# Reading a minibinder interface on an archaeal DUF169 protein

An arginine on a target loop gave this site its most distinctive feature, a positive charge within an otherwise largely hydrophobic surface. The target was a DUF169 domain-containing protein from Archaea, and the binder was a helical miniprotein of 69 residues. All structures and outcomes described here were computed predictions, and none came from an experiment.

Target sequence: MNKYETLKKALNLKAEPVGVKLIFEHNENDEIDPKFKAANKLERYCQFVKRASQGEFLRITKNDFLCVTGEIMLGFKEPTNLELGMRLDFRGLTHVLLFPISKYDKIDFDSILLIVNPRNCMDIIEAHVKAFDKPLKLTCGSIRGVCSEVTAHVIKREEINFSFLCSGSRIFAEFDDCEMLCGIPEKMTDDLIKEIVKIIQDRDADMELMRQSKNFY

Starting binder sequence: GSLSEEEEKELERLKALAKKYAREAKATGDMSKLNAVIKQIDLFIVNAPNKIGSVLRLIYSLQKYAMSN

The two are predicted to dock like this:
């Protein structure tokens, strides 16, 4: 079983974990799998993430964005004097691939995105502490949820982050009030997924022991 | 950072233009002018967090209106 399918099952996620792959102009000889389709309409980055979480394989260029913030945070456009949120460097980005990562195992990824609820966040935080032996530090409140807090920040800093989202993502991508996003850099996924699965297995075993031991206490 | 008085005037001009282009897009099916002005508006509000909610709601309603037929 693909480890991202295991992750989806363990957290009981309703949407697909989304793979994020950055492609730069110096890699122009690298063929993009024809499974990845053009966006075919102008949308905001968070809308593309939502579409990938629903099963679409997307190949996104700078000309596909309706949001200036998304262009800047991902590194498609040179920033002006902005102090809001973490952004990727402006260094020749040509494409962003967004896809249901549990359904594709043939390319390296830069990060993954999860659509999560607060219970999922609790489990991910606990797994992080167990896997990496330090508290998780979160950086939020930039009002740039999907493109900055859980995409650009995660890839640039190579650390897990959460986002309470923003008005734009809730309006245009229609994330529910109970939904948040989590970004995980590719290099941390193996250790984190193992600990998430272990935490959930231990919880299920503890609940079973409590049921069996009620008559002793 | 808030918008200057001149930037506020330009934002209001762009909002009025967006309303015009939304009507034209509904009539013609061509979203290109509306999309272009939406990107200009996005640039103005990047540094004006007090405007983000109201402006994004306006943009959403104009897009829905333009695409409704």

In the starting model, the binder's second helix lay against target L42, R44 and the stretch from F65 to E71. The following loop reached target L82 and R144, and the third helix rested on target S167, I171 and F172. Each design made one or two swaps in the binder and was compared with the parent sequence, meaning the best design up to that point.

## The second helix and its neighbouring loop

The first design combined D42P with N47E and was predicted to weaken binding greatly. In the parent sequence, binder D42 formed a salt bridge with target R44 and a hydrogen bond to the backbone of V68, while binder N47 leaned on target L82. The new complex could not be modelled reliably. Proline removes the charge and tends to disrupt helices, making it a plausible culprit, but its effect could not be separated from that of N47E.

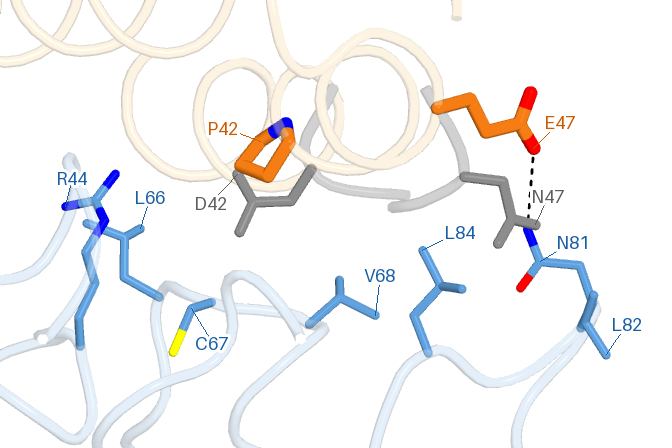
Binder swaps D42P and N47E are shown near target R44, V68 and L82, with old side chains in gray, new ones in orange and target residues in blue. Throughout, dashed lines are the polar contacts of just the one model drawn; the text goes by what most predictions agree on, which may be fewer bonds.

D42E alone left predicted binding about the same. The longer glutamate kept the salt bridge to target R44 but gave up both the hydrogen bond and the packing with V68, and binder L56 lost touch with target S167. This suggested that the charge pairing mattered more than those other contacts. The parent sequence kept its aspartate.

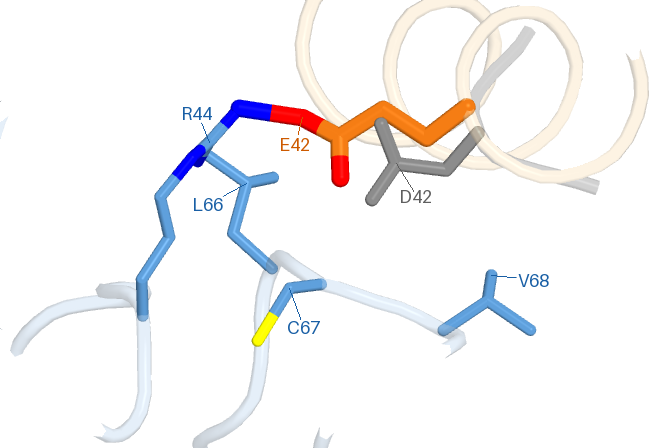
Binder swap D42E is shown with target R44, L66, C67 and V68.

Pairing N47Q with I59V made no appreciable difference to predicted binding, and neither swap was kept. Glutamine in the binder's loop lay against target L82 as asparagine had, and valine on the third helix still reached target F172. Both swaps preserved the side chain's chemical character, which probably explained the tolerance.

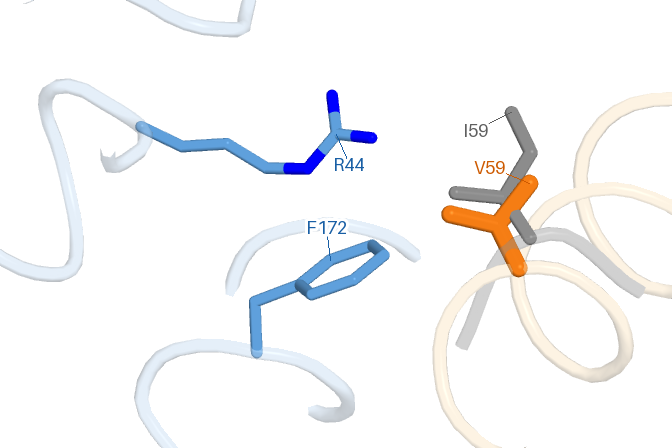
Binder swap I59V is shown beside target R44 and F172.

With N35E, predicted binding was again essentially unchanged. This second-helix position rested on target L42 and L66 whether it carried an amide or an acid, and neither leucine offered a partner for the new charge. A hydrogen bond appeared between binder Q63 and target R44 without evident benefit, so the starting sequence remained the parent.

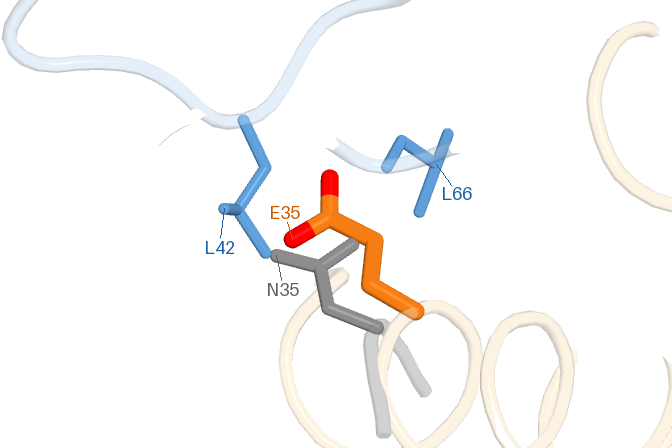
Binder swap N35E is shown with target L42 and L66.

A design carrying K39R and V46M was predicted to strengthen binding and became the parent sequence. On the second helix, arginine retained lysine's hydrogen bond to the target F65 backbone, its packing against L66 and its salt bridge with E71, and it also reached V68. In the loop, methionine kept the backbone hydrogen bond to target R144 and added hydrophobic contact with V68, I72 and L84. Both larger side chains met more of the target, so either or both could have supplied the gain.

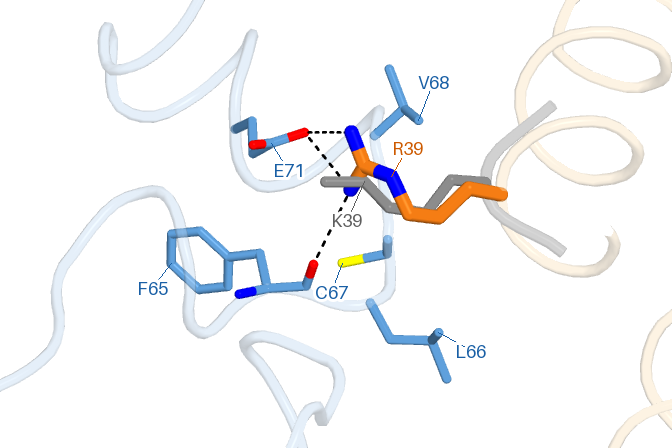
Binder swap K39R is shown among target F65, L66, V68 and E71.

Together, R39F and G53S were predicted to weaken binding and were dropped. Phenylalanine kept only the contact with target V68, losing arginine's interactions with F65, L66 and E71. Serine on the third helix, like the glycine before it, merely grazed target S167 and I171. The contacts pointed toward position 39 as the cause, although this design did not isolate it.

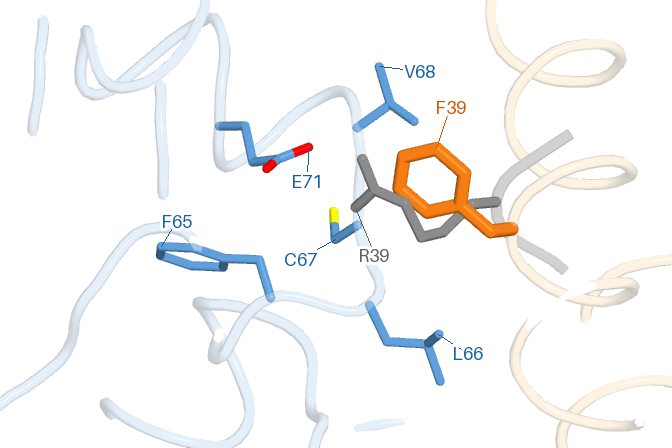
Binder swap R39F is shown with target F65, L66, V68 and E71.

The single swap R39D was also predicted to weaken binding, so arginine stayed. Aspartate likewise touched only target V68. It was probably too short to cover L66, could not donate a hydrogen bond to the F65 backbone, and placed a negative charge near target E71, where the parent sequence had offered a positive one.

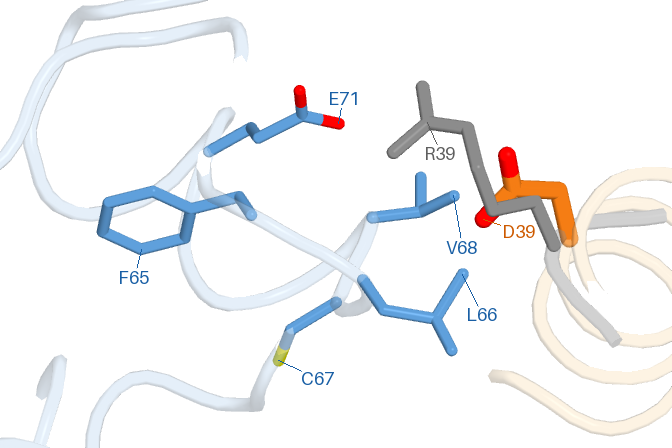
Binder swap R39D is shown with target F65, L66, V68 and E71.

## The third helix, alone and paired with the second

Y60F had little effect on predicted binding and was not carried forward. In the parent sequence, the tyrosine ring lay against target I171 and F172, and the residue also formed a hydrogen bond with E174. Phenylalanine preserved the packing without that bond, while binder I52 gained contact with target I143. The hydroxyl group therefore appeared dispensable.

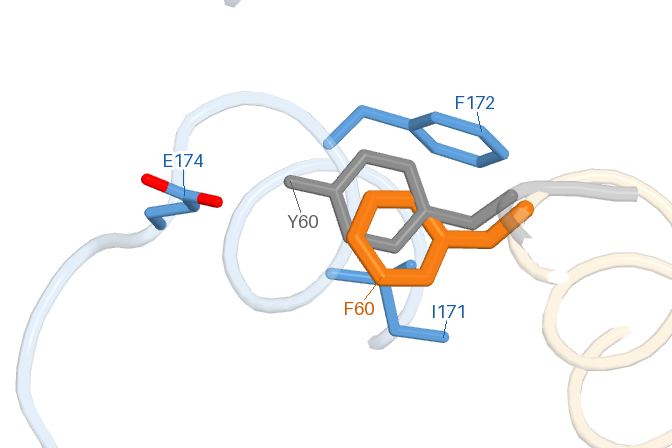
Binder swap Y60F is shown beside target I171, F172 and E174.

One helical turn away, L56F was predicted to strengthen binding and entered the parent sequence. Leucine had rested on target F172, whereas phenylalanine met both F172 and G168. A glycine leaves a shallow hollow on a helix surface, and the broad aromatic ring plausibly covered that space better than leucine did.

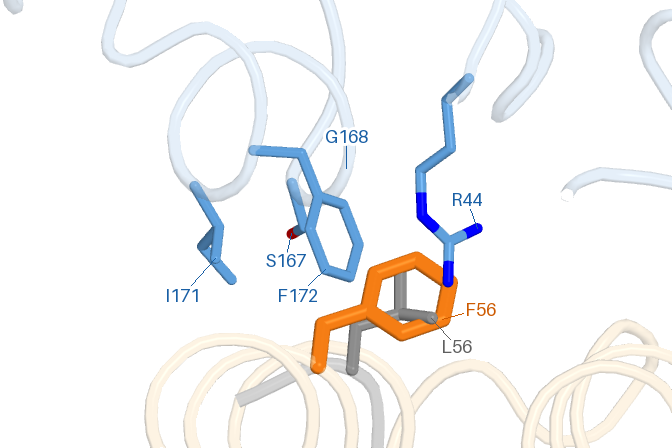
Binder swap L56F is shown with target S167, G168, I171 and F172.

Predicted binding held roughly steady when R39P was combined with G53Q, and neither was adopted. Proline touched target L66 but lost arginine's bond to the F65 backbone and its contact with V68, from which binder L43 also withdrew. Glutamine at position 53 gained a hydrogen bond to target S167, which may have compensated. In the model of this parent, binder R39 already lacked its salt bridge with target E71, so there may also have been less to lose.

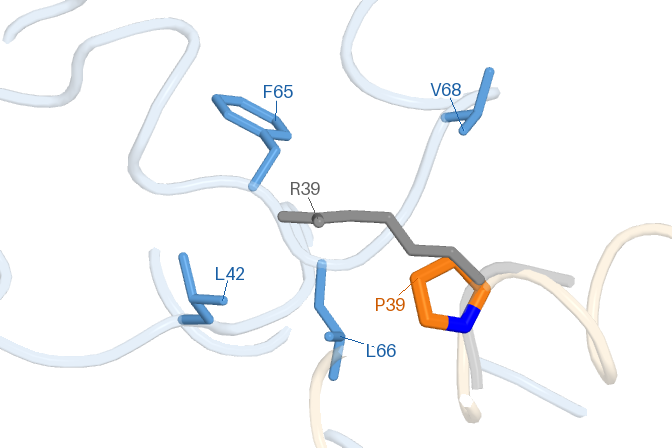
Binder swap R39P is shown near target L42, F65, L66 and V68.

Combining R39P with Y60R likewise produced no clear shift in predicted binding, leaving the parent sequence intact. Proline again lost the bond to target F65 and only brushed L66 and V68. Arginine at position 60 kept tyrosine's packing against target I171 and F172, bonded to the F172 backbone and formed a salt bridge with E174, which also paired with binder K64. Gains on one helix may have offset losses on the other, but neither swap was tested alone.

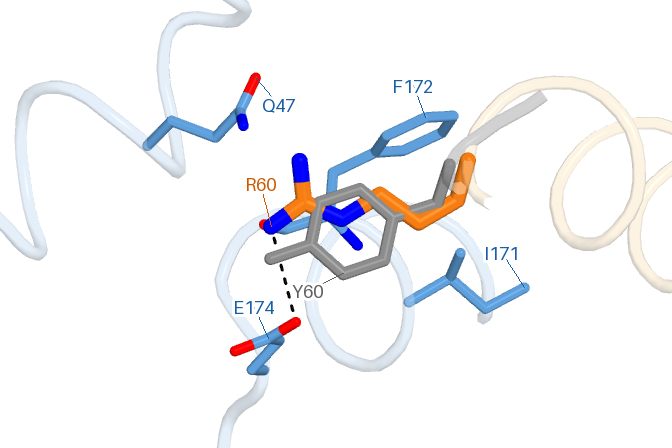
Binder swap Y60R is shown with target Q47, I171, F172 and E174.

## Facing the target's arginines

D42N was predicted to weaken binding and was set aside. Aspartate had formed a salt bridge with target R44, whereas asparagine made only glancing contact with R44, L66 and C67. These two side chains are nearly the same size, which made the comparison a useful test of charge. Taken with the tolerated glutamate, it implied that binder position 42 needed an acid more than a particular shape.

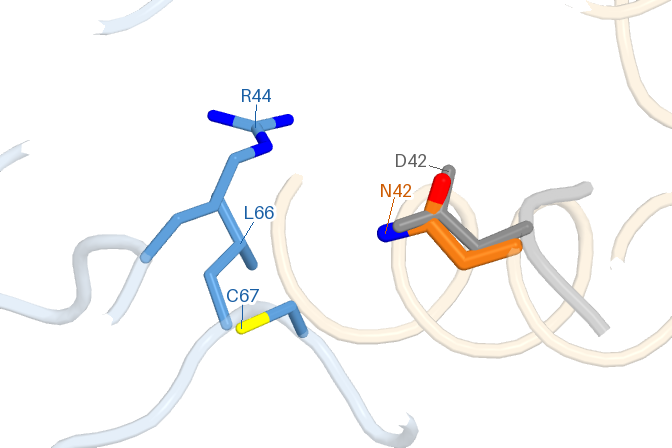
Binder swap D42N is shown beside target R44, L66 and C67.

In the loop, M46I left modelled binding about where it was, and methionine was retained. In this parent, methionine only skimmed target T69, L82, L84, I143 and R144, so its earlier packing had not persisted. Isoleucine made a backbone hydrogen bond to target R144, as valine once had. Such a bond requires no particular side chain, which may explain why the exchange was tolerated.

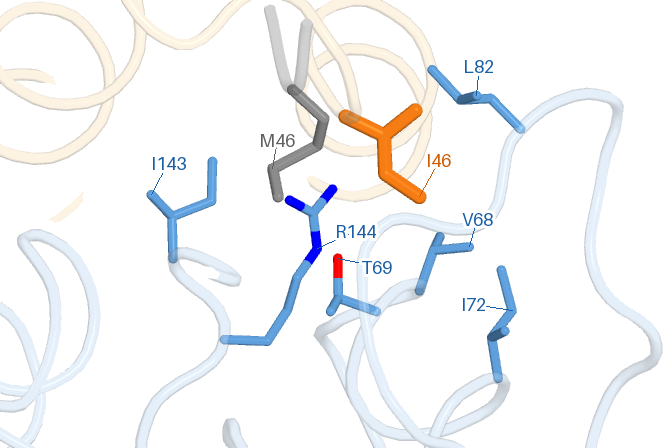
Binder swap M46I is shown among target V68, T69, I72, L82, I143 and R144.

## Around the start of the third helix

The I52H design was predicted to strengthen binding and became the parent sequence. Isoleucine had made only faint contact with target I143 and S167, and histidine was similarly peripheral, also brushing I171. The clearer changes lay nearby, where binder N47 gained a hydrogen bond to target R144 and binder P49 settled against target I143. Histidine may have helped by repositioning the adjacent loop, since its own contacts did not explain the gain.

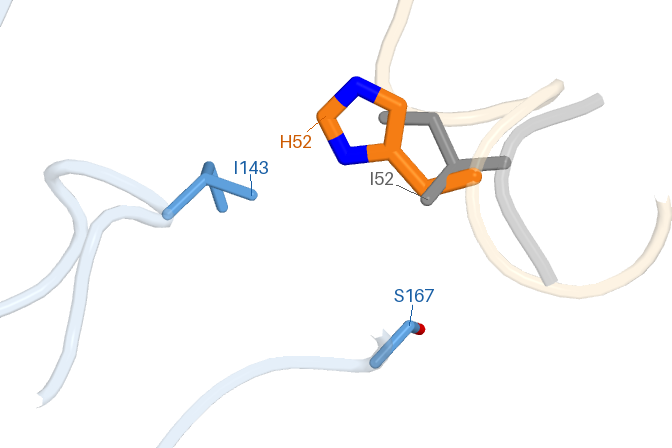
Binder swap I52H is shown near target I143 and S167.

Adding F44L and G53D was predicted to strengthen binding further, and both were kept. Binder position 44, on the second helix, had no consistent contact with the target before or after the swap. Aspartate at position 53 only grazed target S167 and I171, as glycine had. The contacts offered no explanation, and neither swap could be credited alone.

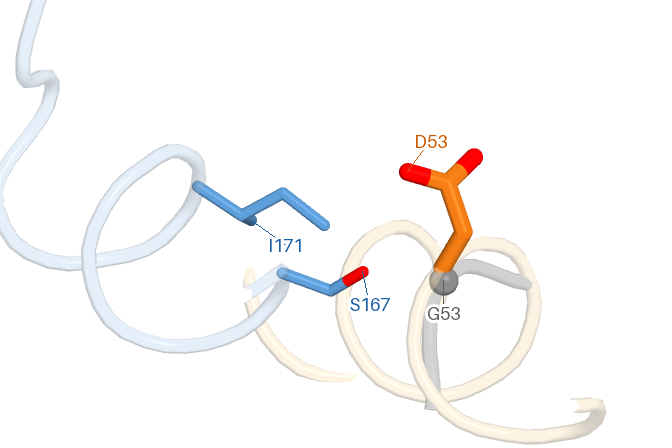
Binder swap G53D is shown beside target S167 and I171.

## The interface as a whole

That design was the best overall. It carried K39R, F44L, V46M, I52H, G53D and L56F, had a confidently modelled interface, and was predicted to bind far more strongly than the starting sequence.

Final binder sequence: GSLSEEEEKELERLKALAKKYAREAKATGDMSKLNAVIRQIDLLIMNAPNKHDSVFRLIYSLQKYAMSN

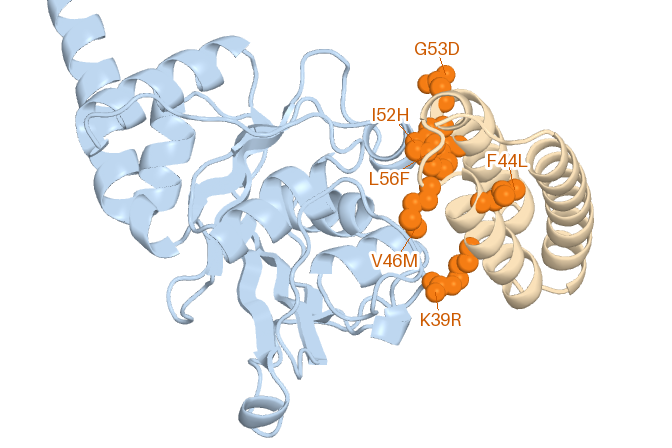
The whole final complex is shown with the target in pale blue, the binder in pale orange and the side chains that differ from the start as orange spheres.

On the binder's second helix, the predictions favored an acid at position 42 to pair with target R44. At position 39 they favored a long, positive hydrogen-bond donor such as arginine, which in the final model bonded to the backbone of target F65 and L66 and paired with E71. Binder N35, I38 and L43 supplied the surrounding packing against target L42, L66 and V68. In the loop, methionine or isoleucine served at position 46, whose backbone joined binder N47 in holding target R144.

On the third helix, the predictions favored covering the target patch around G168, I171 and F172. That meant phenylalanine at binder position 56, a branched hydrophobic residue at 59 and a large side chain at 60, where either tyrosine or phenylalanine sufficed. Histidine at 52 and the pair of leucine at 44 with aspartate at 53 were also preferred, despite little direct contact.

The predictions argued against removing the charge at binder position 42 or placing aspartate at 39, and against the combinations D42P with N47E and R39F with G53S. Proline at 39 broke even alongside swaps that added contacts elsewhere, which did not establish that it was harmless alone.